Editing an antibody Fv against a Pseudoalteromonas DUF4878 domain-containing protein

Target sequence: MSYIRSMLIATCALFLMACGDDGPDIKGDTNTPEFAAITFFHAMYNDQDLEKVMEMSTPKLARIIQSYGSTKQFARNVINMQFDSVNLEVDQTSRSVRKIYGDNATITLIFSGQLNGNKVDDMRSIKLIKVKSTWFVEKIIDDPYGR

Starting Fv, with heavy (H:) and light (L:) chains each numbered sequentially: VH: DVQLQESGPSLVKPSQTLSLTCSVTGDSIIRSSWSWIRKFPGNRLEYMGYVDSEGNQYYNPSLKSRISITRDTSKNQYYLDLNSVTTEDTATYYCANNSLSYWGQGTLVTVSA VL: DIVLTQSPATLSVTPGNSVSLSCRASQSVGFALHWYQQKSHESPRLLIKYASELVSGIPSRFSGSGSGTDFTLSINSVETEDFGMYFCQQSSQLPKTFGGGTKLEIK

Predicted starting complex, target first:
């Protein structure tokens, strides 16, 4: 469901390009906290791209990620989740956990993935902040039960 | 500025092992995952697998148990071994980071008697 | 494996005209769809990542759209250096897979 909403945003931005003022690039339709959160975890798990993950993080989170030396070490020790590959969706059944207040957002993601041939599912809430029109991951909120 | 360069023989006989080296400069290989990709005649690209930051591997099931990807962090290199090759393994072989954003220039390997 | 089907296989265009290249996935890949250009005797060059994110240094005449199963690469006002092969690639599931390519050639 989340990709359908994001696709509609991208499609609407294309059709609204003529209605857009002198403002931001038409790619601003992908400038959402949902897109930032999804792409952050795709880069972490599906690409193992440390540089991209740090680029999408606040400076404080990026320093923490860098101190672990790799996406695998950060994911294992800080997030307590590992995947060989993962599909990510915004949890639309819990609208109370999707909160956007100005430049702050909290998004709940559903992780559906594989690890060593086994299905692994989990959830996390992601805190993001917007800085100069770009959303950055600030914090990954742990579940006390390992979810 | 990350650069990758493939090296190894350009001709391999059937049933032998194809062995390639990727030399990485401008970044340390211990912090990321590194991949091999090949392009067959006719423009078909195949992702072969990766070695990750912990030295663990993923291999495309299409290569079954013929593939091995290893690394030497002291040389900043990683390697492809493909066993029991046939003429169908003739391709241009590329090394790349695992996000496939940085690629080597490629090396053509021909498998021929 | 996720199959990516690119169409058309060959696209002939006069420089200055605009074109769109299609990539269709056999199942949803979300936004994990990327576009590459490959010219003769060169390695693939990443143009667009995550469906629509233009890579730094790539001309703004390139753009991408789509999510899920249907994706489009658009080139506004094709230039002579744009001729070559274009591939889509998904990173949603292992193994990563590529489309069969679209050859962009001068009309």
């Amino acid at each position: 469901m989340s990709y359908i909403r994001s696709m509609l945003i991208a499609t609407c931005a294309l059709f609204l390009m003529a209605c857009g003022d002198d403002g931001p690039d038409i790619k601003g339709d992908t400038n959402t906290p949902e897109f930032a959160a999804i792409t952050f975890f795709h880069a972490m798990y599906n690409d193992q791209d440390l540089e991209k993950v740090m680029e999408m993080s606040t400076p404080k989170l990026a320093r923490i990620i860098q101190s672990y030396g790799s996406t695998k070490q950060f994911a294992r020790n800080v997030i307590n989740m590992q995947f060989d590959s993962v599909n990510l969706e915004v949890d639309q059944t819990s609208r109370s956990v999707r909160k956007i207040y100005g430049d702050n957002a909290t998004i709940t993601l559903i992780f559906s993935g594989q690890l060593n041939g086994n299905k692994v599912d989990d959830m996390r809430s992601i805190k993001l902040i917007k800085v100069k029109s770009t959303w950055f991951v600030e914090k990954i909120i742990d579940d006390p039960y390992g979810r | 500025d990350v650069q990758l360069q493939e090296s190894g023989p350009s001709l391999v006989k059937p049933s032998q092992t194809l062995s390639l080296t990727c030399s990485v400069t401008g970044d340390s290989i211990i912090r990321s995952s590194w991949s091999w990709i090949r392009k067959f005649p006719g423009n078909r690209l195949e992702y072969m697998g990766y070695v990750d930051s912990e030295g663990n591997q993923y291999y495309n099931p299409s290569l079954k148990s013929r593939i091995s990807i290893t690394r030497d962090t002291s040389k900043n290199q990683y390697y492809l071994d493909l066993n029991s090759v046939t003429t169908e393994d003739t391709a241009t072989y590329y090394c790349a980071n695992n996000s496939l954003s940085y690629w080597g220039q490629g090396t053509l390997v021909t498998v021929s008697a | 494996d996720i199959v990516l089907t690119q169409s058309p296989a060959t696209l002939s265009v006069t420089p200055g005209n605009s074109v769109s290249l299609s990539c269709r996935a056999s199942q949803s890949v979300g936004f994990a769809l990327h576009w590459y250009q490959q010219k003769s005797h060169e390695s693939p060059r990443l143009l667009i990542k995550y469906a629509s994110e233009l890579v730094s240094g790539i001309p703004s005449r390139f753009s991408g759209s789509g999510s899920g199963t249907d994706f489009t690469l658009s080139i506004n006002s094709v230039e002579t250096e744009d001729f070559g092969m274009y591939f889509c690639q998904q990173s949603s599931q292992l193994p990563k897979t590529f489309g069969g390519g679209t050859k962009l050639e001068i009309k």

Every structure and every change in binding described here is a prediction, and none is a measurement.

The H:Y50->T edit, in CDR-H2, is predicted to hurt binding badly relative to the starting design, which serves as the reference. The tyrosine only grazes target Q48, K72 and D84, and the threonine makes no lasting contact. The binder also settles differently: H:N98 loses its hydrogen bond to target Q48, L:Y50 loses its bond to the backbone of target A43, and the L:S91 backbone trades target N46 for H42. The large ring may therefore support the arrangement of the interface more than its light contacts suggest.

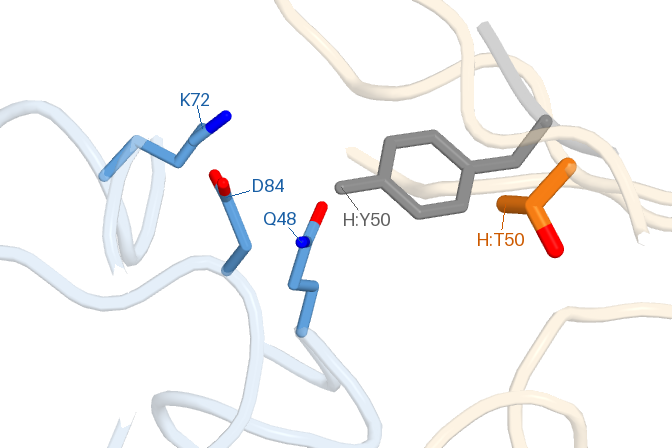
H:Y50->T near target Q48, K72 and D84, with the old side chain in gray, the new one in orange and target residues in blue. Dashes in these pictures mark polar contacts in a single prediction; the description keeps to bonds found in a majority of the models.

The L:S28->D mutant, edited in CDR-L1, is probably a far worse binder than the reference. The serine has no stable contact with the target, yet with aspartate the complex can no longer be modelled with confidence. The contacts do not explain this result.

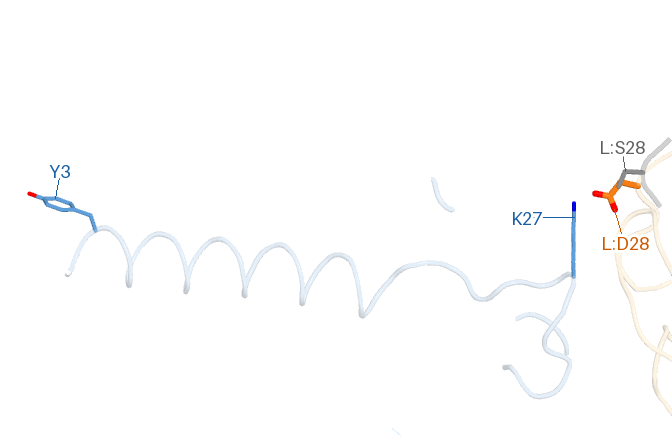
L:S28->D with target Y3 and K27.

Benchmarked against the reference, the mutant combining H:S32->V and H:S33->R ranks far lower for predicted binding. Both positions in CDR-H1 face Q48, on a target loop. H:S32 brushes it, while H:S33 lies against it and forms a hydrogen bond. The mutant has no reliable placement on the target. A branched valine and a long arginine may crowd a spot that accommodates serines, though either edit could be responsible.

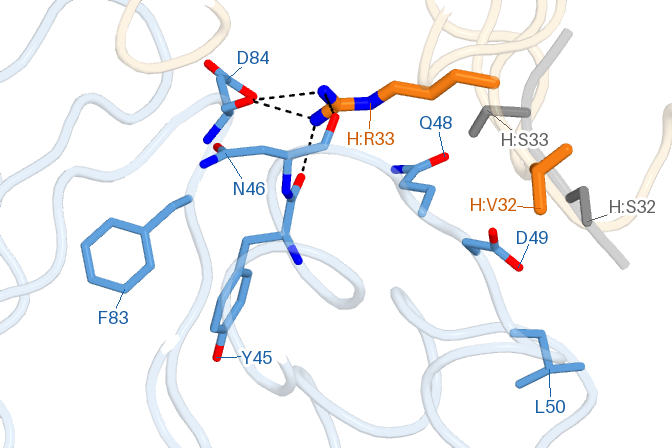
H:S32->V and H:S33->R with target Y45, N46, Q48, D49 and L50.

Introducing H:R31->H into CDR-H1 leaves the predicted affinity about where it is. The arginine skims target L50, Q66, G69 and S70, whereas the histidine rests on G69 and hydrogen-bonds to its backbone. Meanwhile the binder moves, and L:Y50 loses its bond to the target A43 backbone. The gain and the loss may offset each other. The edit is not kept, and the starting design remains the reference.

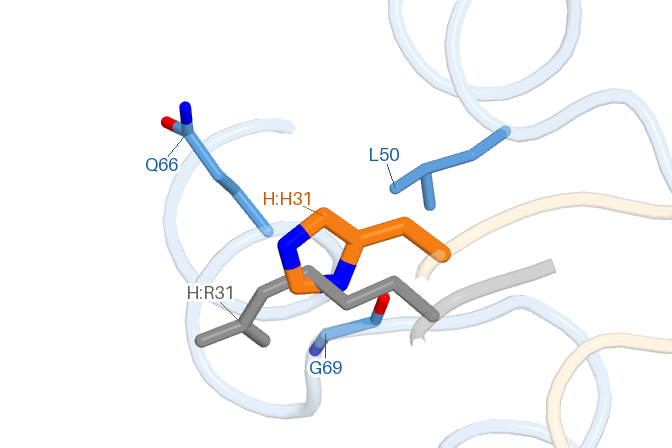
H:R31->H with target L50, Q66 and G69.

In the mutant carrying H:S33->A and L:E53->Q, the modelled interaction with the target is strengthened. The alanine still sits against target Q48 and, although it has no hydroxyl, hydrogen-bonds to it backbone to backbone. In CDR-L2, the glutamate's salt bridge with target K52 gives way to glutamine packing against T30 and the helix residue F35. A neutral amide plausibly suits that partly nonpolar surface better than a carboxylate, which is costly to strip of water.

Elsewhere, H:Y50 gains a hydrogen bond to target Q48 as H:N98 loses one. H:R31 settles against target L50 and L:F31 against K27, while L:Y50 lets go of the A43 backbone and L:L94 of D84. Neither edit is tested alone, so the credit belongs to the pair. Both are carried forward in the new reference.

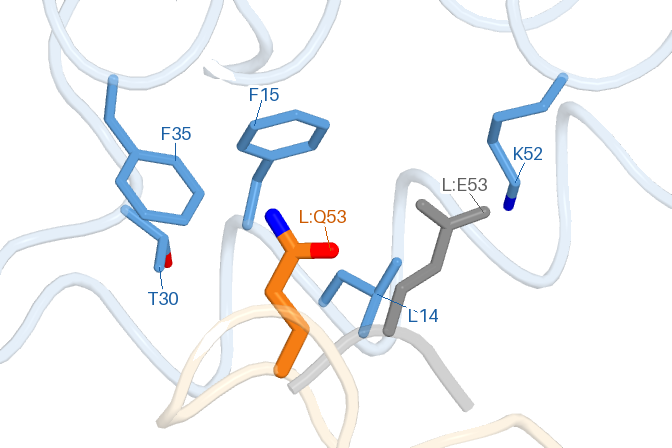
L:E53->Q with target T30, F35 and K52.

With H:S99->R in CDR-H3 and L:S91->H in CDR-L3, predicted affinity falls far below that of the reference. H:S99 nestles against target D47 and D49 and hydrogen-bonds to D49. The arginine forms a salt bridge with D49, but also brings its positive charge close to target K52. The histidine keeps the backbone bond to target N46 and adds a hydrogen bond to D47, while L:K96 loses its salt bridge with that aspartate. Charge repulsion and competition for D47 may each outweigh the new bonds, and the pairing leaves their shares unclear.

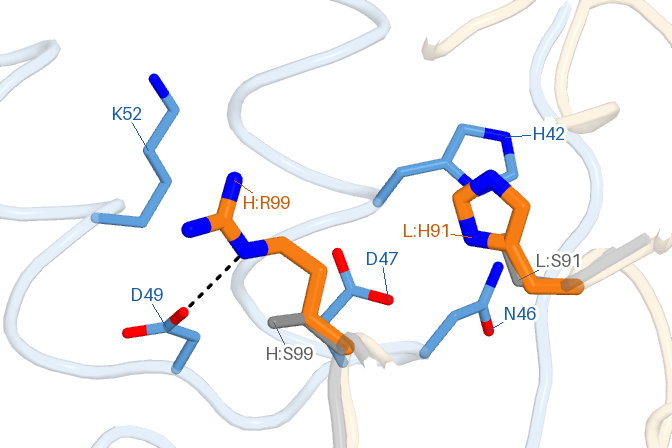
H:S99->R and L:S91->H with target H42, N46, D47, D49 and K52.

The L:A32->M edit, in CDR-L1, helps predicted binding. The alanine hardly reaches H42 on the target helix, whereas the longer, flexible methionine lies against it, apparently filling space that a methyl group leaves open. The binder repositions, and CDR-H3 gains contacts: H:N97 hydrogen-bonds to target D49, and H:Y102 both leans on and hydrogen-bonds to E51. In exchange, L:F31 leaves target K27 and L:Y50 comes off H42. The improvement belongs to this single edit, though part of it may come through the adjusted fit. The mutant becomes the reference, now carrying H:A33, L:M32 and L:Q53.

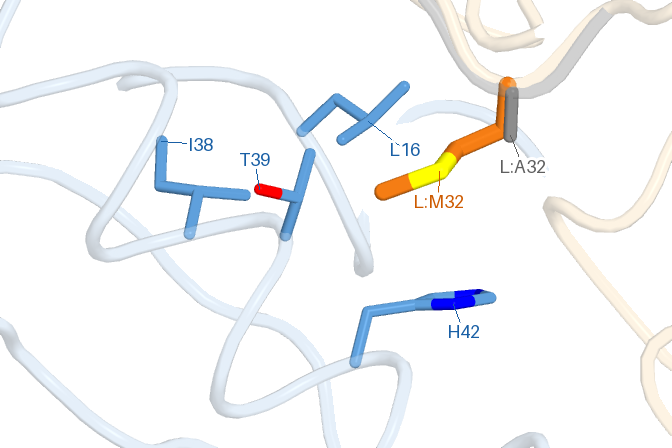
L:A32->M with target I38, T39 and H42, the old binder superimposed on the new pose.

H:N98->D, in CDR-H3, probably makes a much worse binder. The asparagine hydrogen-bonds to the backbone of target D47, and with aspartate no trustworthy complex emerges. The two side chains are nearly the same size, but aspartate cannot donate a hydrogen bond and brings a negative charge toward target D47 and D49. The site seems to need the particular chemistry of a small neutral amide.

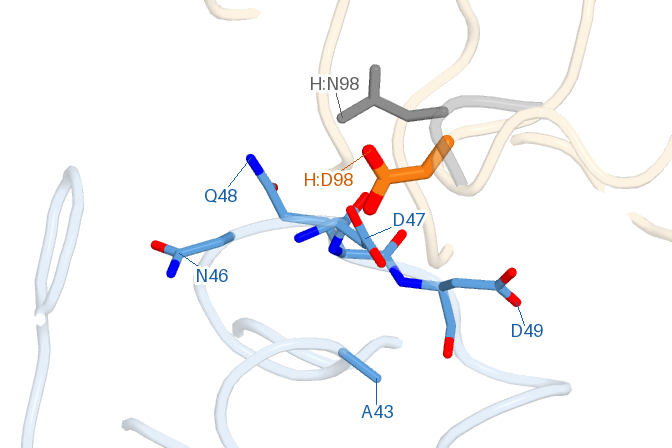
H:N98->D with target N46, D47, Q48 and D49, the mutant superimposed on the reference pose.

Set against the reference, the mutant with H:N98->Y and L:F31->M ranks far lower for computed binding. It gives up both the asparagine that bonds to the target D47 backbone and the CDR-L1 ring that covers target F35, I38 and T39, and its position on the target is uncertain. Tyrosine may be too bulky for the amide's place, and methionine may cover the helix less well than a flat ring. The two effects cannot be separated.

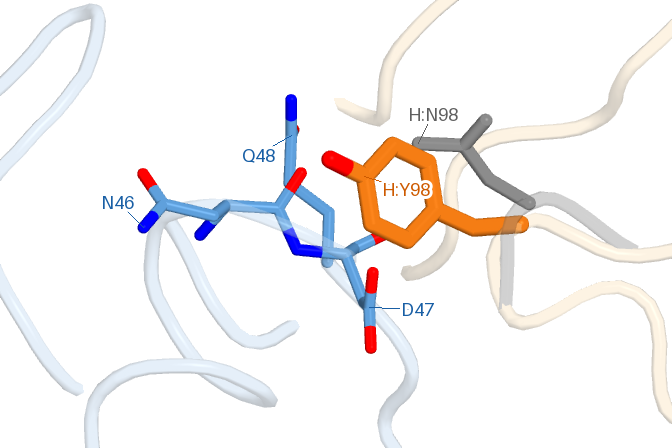
H:N98->Y with target N46, D47 and Q48, the mutant superimposed on the reference pose.

Introducing H:N56->T and H:S99->T sharply lowers the expected affinity. H:N56, in CDR-H2, has only a glancing contact with target K72, while H:S99 fits against D47 and D49 and hydrogen-bonds to D49. The mutant yields no dependable model of the complex. Threonine keeps the hydroxyl but adds a methyl branch. Together with the arginine tried earlier, this hints that H:99 has little spare room, although both substitutions come with a second edit.

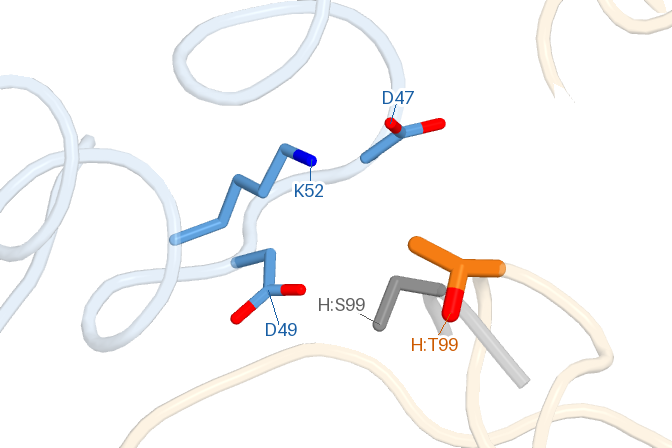
H:S99->T with target D47, D49 and K52.

In the H:S32->G and H:N98->K mutant, the predicted interaction is greatly weakened. In the reference, H:S32 hydrogen-bonds to the backbone of target L50, whereas glycine merely brushes Q48. The lysine lies along target N46 and D47 and bonds to the backbone of N46 instead of D47. The binder is displaced, and the hydrogen bonds from H:A33 and H:Y50 to target Q48 and from H:N97 to D49 disappear. Glycine may loosen CDR-H1, and lysine may be too long for the asparagine's place. A positive charge near the acidic target residues does not rescue this pair.

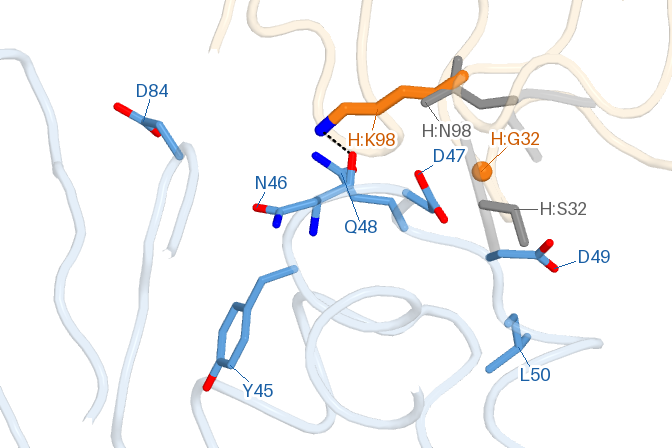
H:S32->G and H:N98->K with target N46, D47, Q48, D49 and L50.

For H:E54->R, in CDR-H2, computed affinity is greatly diminished versus the reference. The glutamate engages a positively charged target helix, lying against K72, hydrogen-bonding to Q73 and forming a salt bridge with R76. With arginine, the binder finds no convincing placement. The likely cause is the charge reversal, which removes the salt bridge and faces target K72 and R76 with a like charge.

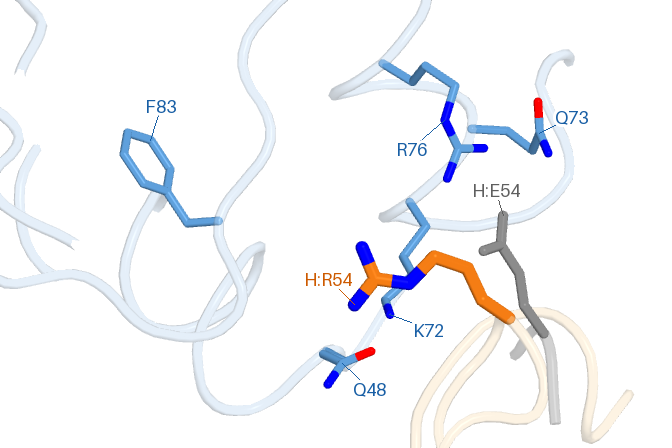
H:E54->R with target K72, Q73 and R76, the mutant superimposed on the reference pose.

Together, L:Y50->F and L:S91->Q are predicted to hurt binding. The CDR-L2 tyrosine sits on target F35, T39 and M56 and hydrogen-bonds to K52. Phenylalanine stays on F35 and T39 and exchanges M56 for H42, but lacks the hydroxyl and loses the bond. In CDR-L3, the serine's backbone bond to target H42 gives way to faint glutamine contacts with H42, N46 and D47. As the binder reorients, L:L94 reaches target D84 and S85, but H:S32 loses its bond to the L50 backbone, and H:N97 and H:S99 lose theirs to D49. The added packing apparently does not repay the lost hydrogen bonds, whichever edit drives the movement.

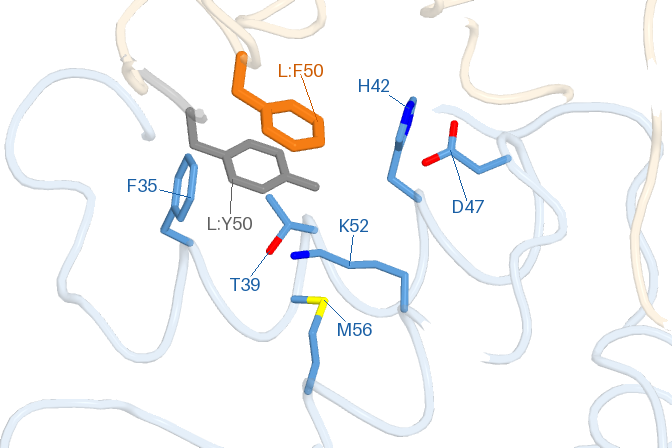
L:Y50->F with target F35, T39, H42, K52 and M56.

The mutant with H:A33->N and L:F31->Y is probably a far worse binder. In the reference, the alanine sits close enough to target Q48 for their backbones to bond, and the phenylalanine covers F35, I38 and T39. No credible bound arrangement is found for the mutant. Asparagine may crowd Q48, as arginine may have done earlier, or the tyrosine hydroxyl may suit the largely nonpolar patch poorly. Neither explanation is tested separately.

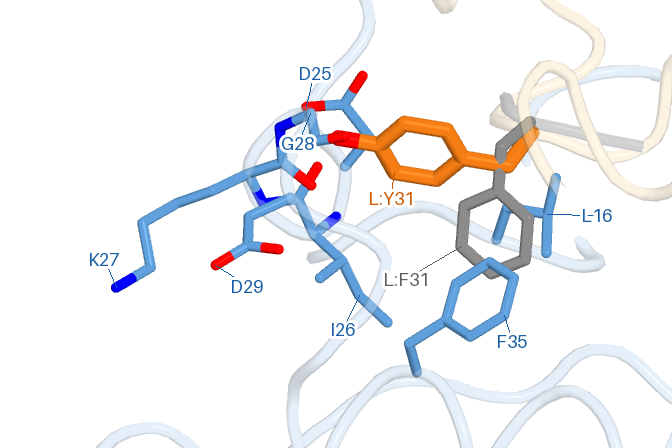
L:F31->Y with target K27, G28, D29 and F35, the mutant superimposed on the reference pose.

Compared with the reference, the H:I30->E and L:G30->H mutant ranks lower for predicted binding. In CDR-H1, the isoleucine lightly touches target G69 and S70, and the glutamate holds no contact. In CDR-L1, histidine reaches target N87 where glycine touches nothing. The binder slides, so that L:Y50 moves from target M56 to H42 and L:S91 gains a hydrogen bond to H42. However, H:Y102 loses its hold on target E51, and the negative H:D27 comes near that glutamate. This poorer setting for E51 may explain the decline, and neither edit is kept.

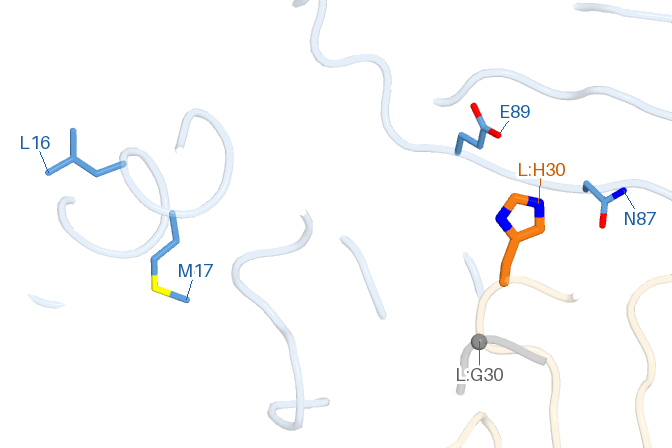
L:G30->H with target L16, M17, N87 and E89.

The best design overall carries H:S33->A, L:A32->M and L:E53->Q. It is predicted to bind far better than the starting Fv, and its interface is modelled with confidence.

Final sequence: VH: DVQLQESGPSLVKPSQTLSLTCSVTGDSIIRSAWSWIRKFPGNRLEYMGYVDSEGNQYYNPSLKSRISITRDTSKNQYYLDLNSVTTEDTATYYCANNSLSYWGQGTLVTVSA VL: DIVLTQSPATLSVTPGNSVSLSCRASQSVGFMLHWYQQKSHESPRLLIKYASQLVSGIPSRFSGSGSGTDFTLSINSVETEDFGMYFCQQSSQLPKTFGGGTKLEIK

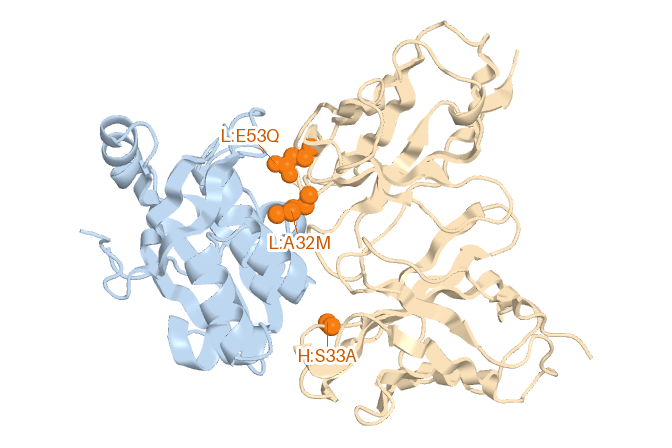
The whole final complex, with the target in pale blue, the binder in pale orange and side chains that differ from the start as orange spheres.

Against this target, the predictions favor small or neutral polar side chains around the stretch from D47 to L50. H:S32, H:A33 and H:N98 bond to its backbone, H:Y50 to Q48, and H:N97 and H:S99 to D49. On either side, L:K96 pairs with target D47 and H:Y102 holds E51. The target helix bearing K72 and R76 calls for acidic partners, supplied by H:D52 and H:E54. The surface formed by target F35, I38, T39 and H42 suits aromatic and nonpolar packing from L:F31, L:Y50 and L:M32, with neutral L:Q53 alongside and a small L:S91 bonding to H42 through its backbone.

The clearest things to avoid, each predicted from a single edit, are a positive charge at H:54, aspartate at H:98 or L:28, and trimming H:Y50 to threonine. Paired edits argue more tentatively against enlarging H:33, H:98, H:99 or L:91, replacing H:S32 or L:F31, and removing the L:Y50 hydroxyl. Throughout, the predictions favor added packing that leaves the hydrogen bonding around target D47, Q48 and D49 largely in place.